Q: What surface of the target, a hydrogenase expression/formation protein from Betaproteobacteria, does this nanobody cover?

A: A mostly helical patch and a neighbouring loop, mixing hydrophobic and charged side chains. All structures and binding outcomes here are computed predictions, not measurements.

Q: The target sequence is MPDDLDEREAPLVRRLATLHGCAWVDGASHDDFVARAGDQVLFFTGDTVRFPECLDVAVVLPELQRAFPGRFGVGVVRRGDEDAIARRWGSQRWPSLVFVRDGQYVGTLSGMMDWTDYLARVAALLDTPASRPPIPLMGAQSASACH

The starting nanobody is EVQLLESGGGLVQAGDSLRLSCAASGRTSDIPIRGWFRQAPGKEREFVAAILPLSDSTYYADSVKGRFTISRDNAKNTVYLQMNSLKPEDTAIYYCAASKRMLVSLPKRPESYKYWGQGTQVTVSS

Here is the predicted structure of the unmutated complex.
């Protein structure tokens, strides 16, 4: 149920949906969210106790929206669906921002970085052609990996 | 690099107002978050207020909420602290601070801030 509290989702993360125009993304809404035209960003927070920097990224995201107005939508992944959704995009580290364009993988920003690094890397991702997501077993689709 | 310069301190009576200014120069695009700290004699430096560069989100210490307002003027690279209803307990050296990262362990941790001004004295007499 959208906007219901999950005690694992910190107030700063919930503010993304209530104050900053971000959508909640769960297993039921994921396909519709990433199929939206243009650039979409999935935010994977992780466990806020183990990965407290997810709170810093939650503060950075509205600043990025203001720096790149109208350039991307934001979906905050519900904690209960994070593992399943992350596997679909090859996300292996939390917190992370997964950039998708027209349903296709563009790239991932993991962890916390300086503001000018965020600006440079987001600008580059918005210009990058879409590609396949990284597969955790990169050789899984090659003949050498099918042993 | 980044340099921070505070101004506006002084001696005032309880109940008065003051406005502190913190002008930044140098590579100011590198410091997205700015804040104010204060240090009274014999006490540790404590958080007062912080502001983000684009969303205007603000954070305050409980002891100053409702009395102090942080704001910014990006054209002048300046952050302000409007201090109303001053009390003798507000007497301190006030420091401007800045960080390259938007750290949410802010606003209360001085170690989150890499750049500091020299400080400006505020003295509130009863």
């Amino acid at each position: 149920m959208p906007d219901d509290l999950d005690e694992r989702e910190a107030p700063l993360v919930r503010r993304l949906a209530t104050l900053h125009g971000c959508a909640w993304v769960d297993g039921a809404s994921h396909d519709d969210f990433v199929a939206r035209a243009g650039d979409q960003v999935l935010f994977f927070t992780g466990d806020t106790v183990r990965f407290p920097e997810c709170l810093d990224v939650a503060v950075v995201l509205p600043e990025l929206q203001r720096a790149f107005p109208g350039r991307f939508g934001v979906g905050v992944v519900r904690r209960g669906d994070e593992d399943a959704i992350a596997r679909r995009w090859g996300s292996q580290r939390w917190p992370s921002l997964v950039f998708v364009r027209d349903g296709q993988y563009v790239g991932t920003l993991s962890g916390m970085m300086d503001w000018t690094d965020y600006l440079a890397r987001v600008a580059a991702l918005l210009d990058t052609p879409a590609s396949r997501p990284p597969i955790p077993l990169m050789g899984a689709q090659s003949a050498s990996a099918c042993h | 690099e980044v340099q921070l310069l505070e101004s506006g301190g002084g001696l005032v009576q309880a109940g008065d107002s003051l406005r502190l200014s913190c002008a930044a120069s140098g590579r100011t695009s590198d410091i997205p978050i700015r804040g104010w700290f204060r240090q009274a004699p014999g006490k540790e430096r404590e958080f007062v207020a912080a502001i983000l560069p684009l969303s205007d989100s603000t954070y305050y210490a409980d002891s100053v909420k409702g009395r102090f307002t942080i704001s910014r003027d990006n054209a002048k690279n300046t952050v302000y602290l409007q201090m109303n209803s001053l009390k003798p307990e507000d007497t301190a050296i006030y420091y401007c601070a800045a960080s390259k990262r938007m750290l949410v362990s802010l606003p209360k941790r001085p170690e989150s801030y890499k750049y500091w001004g020299q400080g400006t004295q505020v003295t509130v007499s009863s």

Numbering runs sequentially along each chain, without an antibody scheme. Where does the nanobody sit?

A: Its CDR2 gathers around the target's Glu63, while CDR3 stretches from Asp56, Val59 and Val60 to the loop at Asp114 and the adjacent Trp115. Mutations are always in the nanobody, and each mutant is compared with the parent, the best design so far.

Q: What comes of proline 53 to tryptophan, methionine 102 to phenylalanine and leucine 103 to phenylalanine?

A: Pro53 rests on the target's Glu63, Met102 on Val59, Val60, Glu63 and Trp115, and Leu103 grazes Asp56. Predicted binding is unchanged, so the parent stays. Both phenylalanines keep the old contacts, while Trp53 finds no steady partner. The extra bulk apparently adds little.

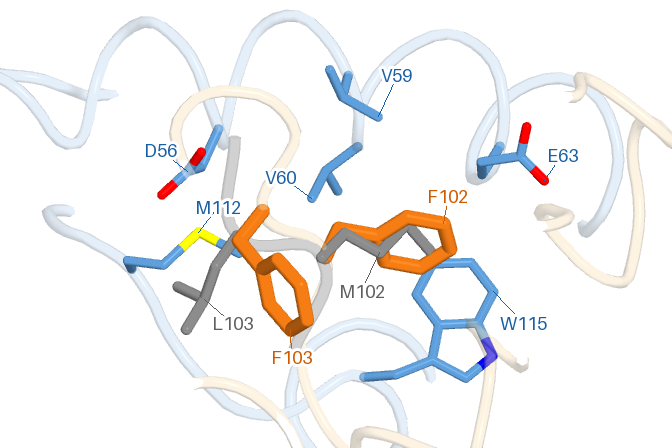
Methionine 102 and leucine 103 to phenylalanine near target Asp56, Val59, Val60 and Trp115, with old side chains gray, new ones orange and target residues blue. Each close-up shows one of several predicted models, with close polar atoms joined by dashes; some don't hold up in repeat predictions, and the text doesn't count them.

Q: And leucine 52 to histidine?

A: This CDR2 leucine lies against the target's Val59 and Glu63. Predicted binding is weaker, and the mutation is dropped. No reliable placement emerges, but a flat, polar ring plausibly suits the valine less well than leucine does.

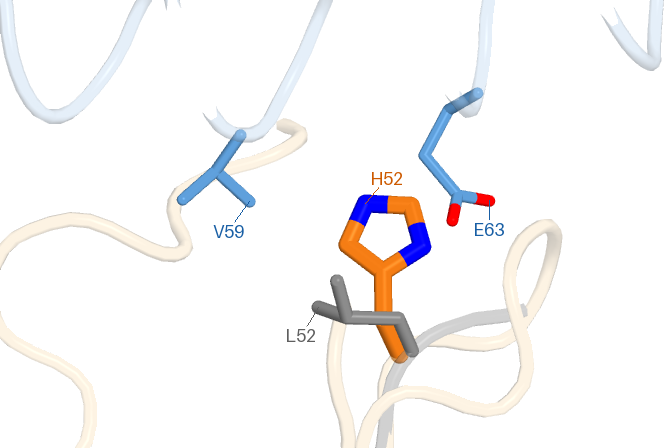
Leucine 52 to histidine, overlaid on the parent's pose, with target Val59 and Glu63.

Q: What about methionine 102 to isoleucine?

A: The CDR3 methionine covers the target's Val59, Val60, Glu63 and Trp115. Predicted binding is improved, and this becomes the parent. Isoleucine touches the same residues, while the nanobody's Ser105 gains contact with Leu55 and a hydrogen bond to the Asp56 backbone. A stiffer, branched hydrophobe may settle the loop.

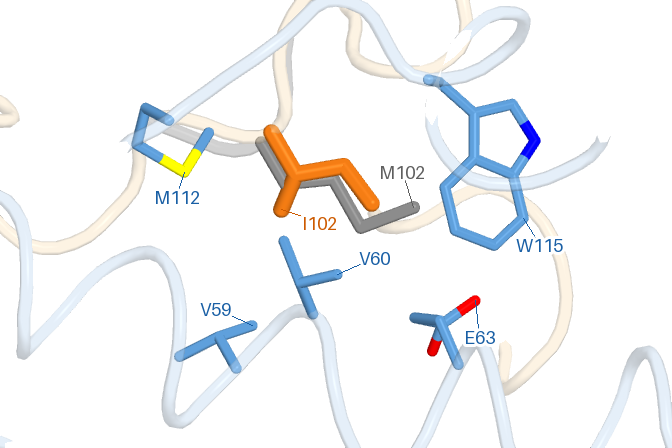
Methionine 102 to isoleucine, with target Val59, Val60, Glu63 and Trp115.

Q: Take proline 32 to isoleucine, serine 55 to isoleucine and tyrosine 59 to glycine.

A: Pro32, in CDR1, meets the target's Trp115. Ser55 hydrogen-bonds to Glu63 and touches Arg66, and Tyr59 leans on the target's Val59. Predicted binding is greatly reduced, so the parent stands. The mutant has no trustworthy pose. Losing serine's hydroxyl or tyrosine's ring could hurt, but the effects cannot be separated.

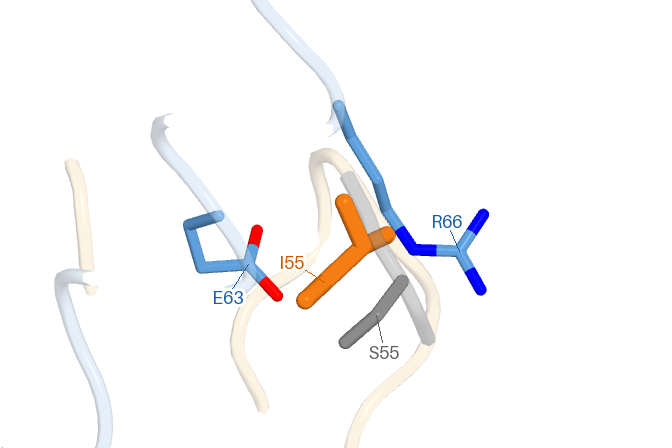
Serine 55 to isoleucine, overlaid on the parent's pose, with target Glu63 and Arg66.

Q: How about isoleucine 102 to threonine, serine 105 to aspartate and leucine 106 to arginine?

A: Ile102 fills the target's hydrophobic patch, Ser105 hydrogen-bonds to Asp56, and Leu106 touches Pro52. Predicted binding is far weaker, and the set is discarded. The new contacts are uncertain, though threonine would bring a hydroxyl among hydrophobes, and aspartate could repel Asp56.

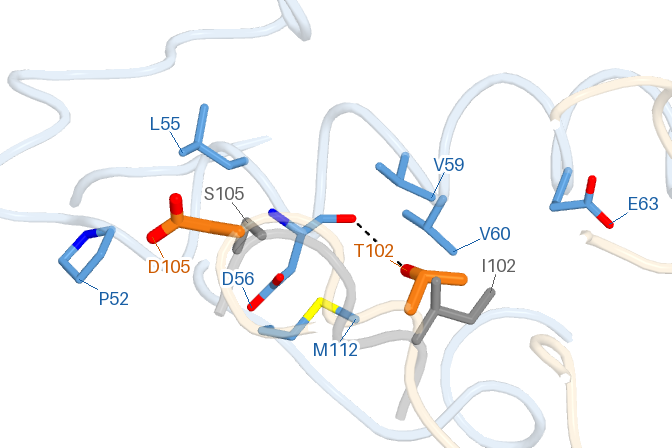
Isoleucine 102 to threonine and serine 105 to aspartate, with target Asp56, Val59 and Val60.

Q: What happens with serine 29 to lysine, leucine 52 to glutamine and leucine 54 to isoleucine?

A: Ser29 brushes the target's Thr116, and Leu52 covers Val59 and Glu63. Leu54 touches Arg66, Ala67 and Trp115, its backbone bonding to Glu63. Predicted binding is sharply reduced, and none is kept. No dependable arrangement appears. A polar residue at 52 is one suspect, given the histidine result.

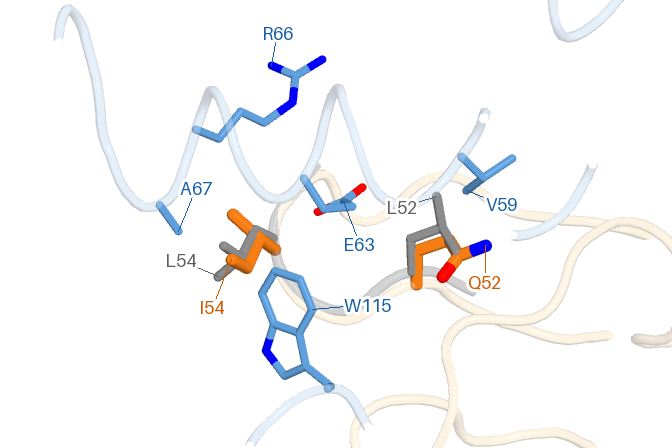
Leucine 52 to glutamine and leucine 54 to isoleucine, with target Val59, Glu63, Arg66 and Trp115.

Q: And aspartate 30 to tyrosine, leucine 54 to proline and leucine 103 to glycine?

A: Asp30 skims the target's Thr116, Leu54 makes its backbone bond to Glu63, and Leu103 rests on Asp56. The parent stays, as predicted binding is much weaker. The mutant cannot be placed with confidence. Proline lacks the backbone NH needed to bond to Glu63, a plausible cause, although glycine could also loosen CDR3.

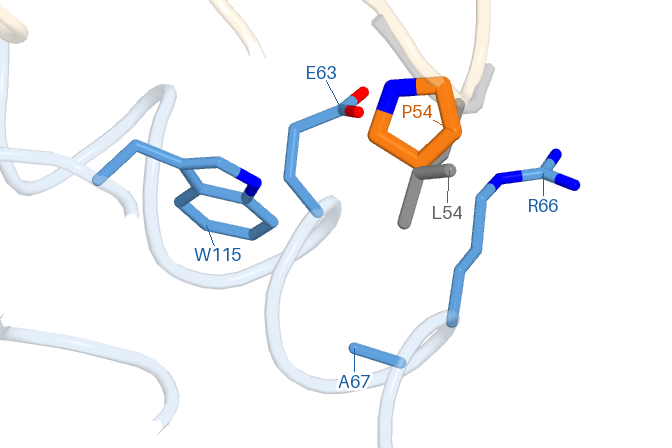
Leucine 54 to proline, overlaid on the parent's pose, with target Glu63, Arg66, Ala67 and Trp115.

Q: What of serine 57 to glutamate, serine 99 to alanine and leucine 103 to histidine?

A: Neither serine has a steady partner, and Leu103 lies on the target's Asp56. Predicted binding is stronger, and all three carry forward. Glu57, in CDR2, forms a salt bridge with the target's Arg15, and the nanobody's Lys100 gains one with Asp114. Ala99 stays out of contact and His103 only grazes Asp56. The charge pairs may explain the gain, though no mutation is isolated.

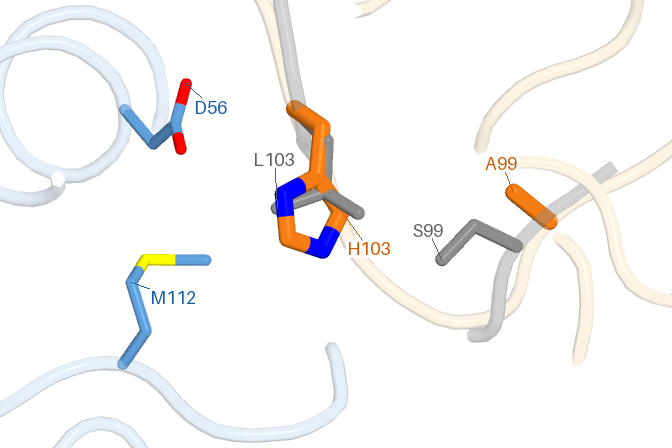
Leucine 103 to histidine and serine 99 to alanine, with target Asp56 and Met112.

Q: What does serine 105 to threonine do?

A: Ser105 hydrogen-bonds to the target's Asp56 through both backbone and side chain. Predicted binding is about the same, so serine stays. Threonine loses those bonds while the nanobody's His103 settles against Asp56, suggesting that they are dispensable here.

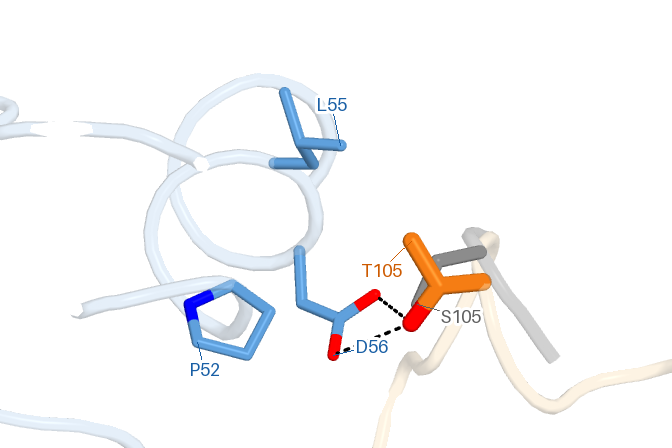
Serine 105 to threonine, with target Pro52, Leu55 and Asp56.

Q: And aspartate 30 to serine?

A: This CDR1 residue only brushes the target's Thr116. Predicted binding is unchanged, as is the parent. Serine makes the same faint contact, so the charge probably matters little at this edge.

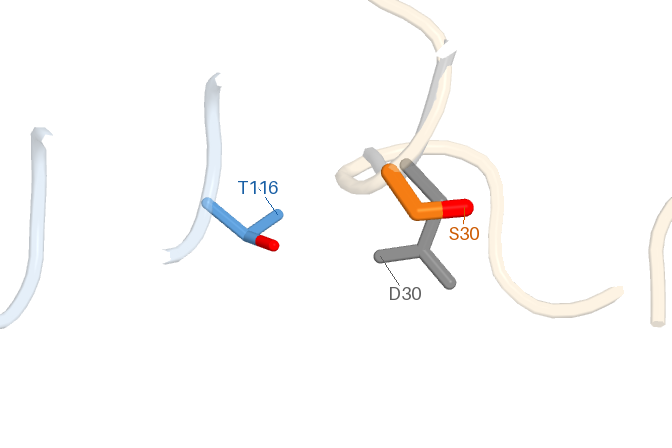
Aspartate 30 to serine, with target Thr116.

Q: Consider lysine 100 to glycine, isoleucine 102 to leucine and valine 104 to arginine.

A: Lys100 pairs with the target's Asp114 and bonds backbone to backbone with Trp115. Ile102 covers the hydrophobic patch, and Val104 touches Val59, its backbone bonding to Asp56. Predicted binding is greatly reduced, and the mutant is set aside. Gly100 keeps only the backbone bond, Leu102 retains the old contacts, and Arg104 leaves Val59 and forms a salt bridge with Asp56. That bridge apparently cannot offset the lost contacts or a more flexible loop.

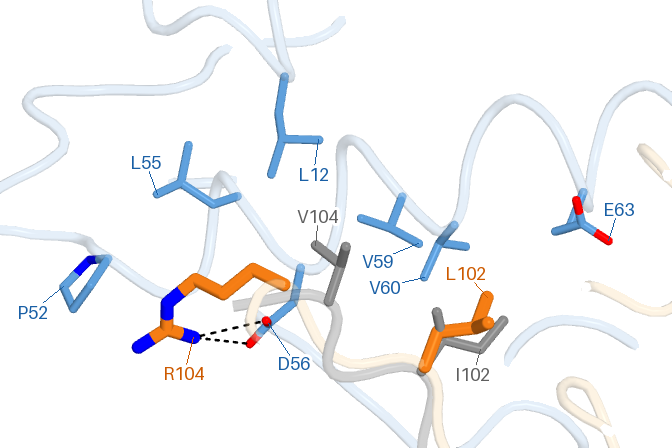
Isoleucine 102 to leucine and valine 104 to arginine, with target Asp56, Val59 and Val60.

Q: What about aspartate 30 to serine with serine 112 to arginine and tyrosine 113 to tryptophan?

A: Asp30 grazes the target's Thr116, and the two CDR3 residues have no steady contact. Predicted binding is improved, making this the parent. Arg112 forms a salt bridge with the target's Asp56, Trp113 finds no partner, and Ser30 still grazes Thr116. The nanobody's Tyr59 gains a hydrogen bond to Arg15, while Lys100 loses its salt bridge. Since Ser30 alone is neutral, the CDR3 pair probably helps, perhaps through the arginine.

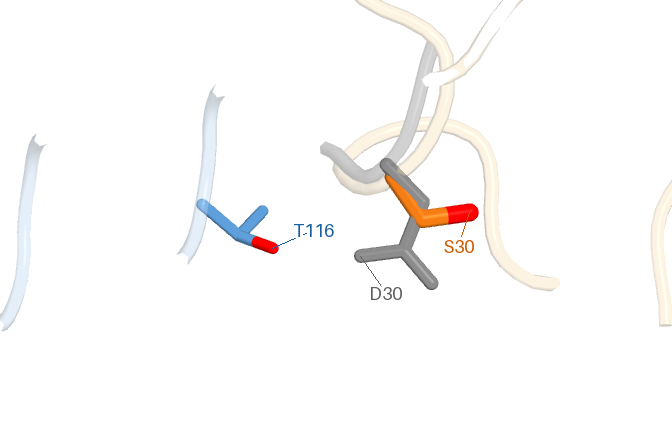
Aspartate 30 to serine, shown beside target Thr116.

Q: How do isoleucine 31 to valine, serine 105 to threonine and leucine 106 to serine fare?

A: Only Ser105 has steady contacts, touching the target's Leu55 and bonding to Asp56. Predicted binding holds level, and the parent remains. Threonine keeps the bonds this time, and Val31 and Ser106 stay clear of the target, though the nanobody's Tyr59 loses its bond to Arg15. These positions seem tolerant of smaller or similar side chains.

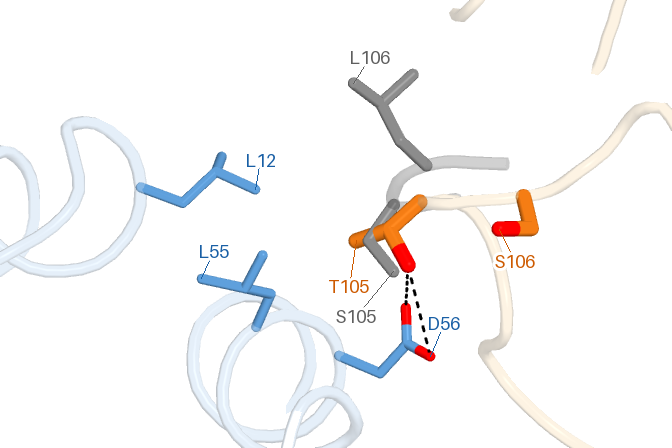
Serine 105 to threonine and leucine 106 to serine, with target Leu55 and Asp56.

Q: And leucine 52 to methionine, valine 104 to proline and serine 105 to asparagine?

A: Leu52 and Val104 both touch the target's Val59, and Ser105 bonds to Asp56. Predicted binding is weaker, so none carries forward. Met52 touches only Glu63, Pro104 keeps Val59, and Asn105 exchanges the Asp56 bonds for contact with Leu12 and Leu55. Earlier mutants shed similar contacts without penalty, so the losses may add up, or proline may strain the loop.

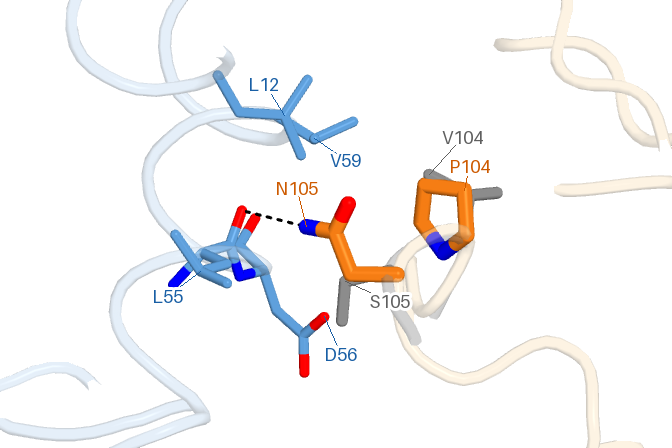
Serine 105 to asparagine and valine 104 to proline, with target Leu12, Leu55, Asp56 and Val59.

Q: What follows from serine 55 to alanine, lysine 100 to histidine and valine 104 to alanine?

A: Ser55 bonds to the target's Glu63, Lys100 lies along Asp114, and Val104 meets Val59. Predicted binding is much reduced, and the parent is retained. Ala55 loses the side-chain bond to Glu63, and His100 keeps only the backbone bond to Trp115. Ala104 still touches Val59 and adds Leu55 and Asp56. The losses at 55 and 100 are plausible causes, though neither is tested alone.

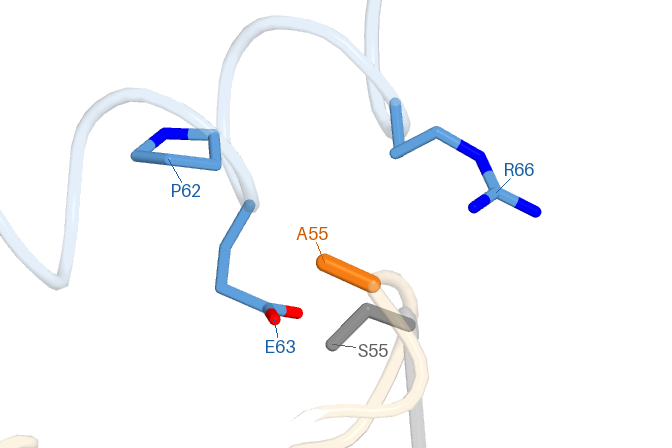
Serine 55 to alanine, with target Pro62, Glu63 and Arg66.

Q: Which design is best overall?

A: The one carrying Ser30, Glu57, Ala99, Ile102, His103, Arg112 and Trp113. Its predicted binding is far stronger than the starting nanobody's, with moderate confidence in the interface.

Its sequence is EVQLLESGGGLVQAGDSLRLSCAASGRTSSIPIRGWFRQAPGKEREFVAAILPLSDETYYADSVKGRFTISRDNAKNTVYLQMNSLKPEDTAIYYCAAAKRIHVSLPKRPERWKYWGQGTQVTVSS

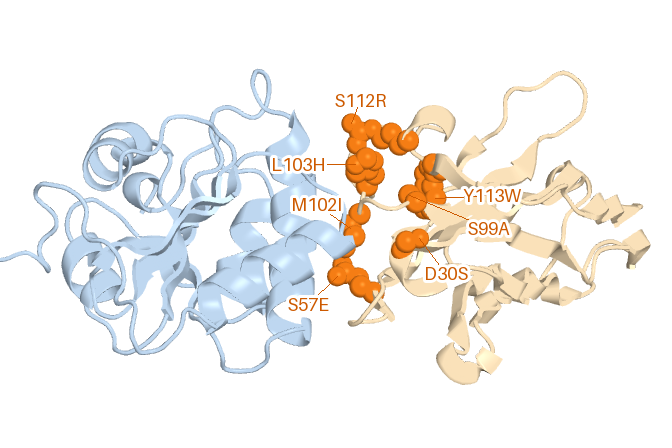
The final complex, with the target pale blue, the nanobody pale orange and side chains that differ from the start as orange spheres.

Q: What does this target want from a binder?

A: The predictions favor a hydrophobic centre, with the binder's Ile102 on the target's Val60 and Trp115, and Leu52 and Val104 on Val59. They favor hydrogen bonds to Glu63 from the Leu54 backbone and Ser55, and complementary charges around the rim: Glu57 for Arg15, Arg112 for Asp56, and Lys100 and Arg101 beside Asp114. Position 105 accepts serine or threonine.

They disfavor histidine at 52 and, less certainly because the mutations come in groups, polar residues at 102, proline at 54, an acid at 105, and replacing Ser55, Lys100 or Val104. A new salt bridge is not expected to rescue a design that disturbs these central contacts.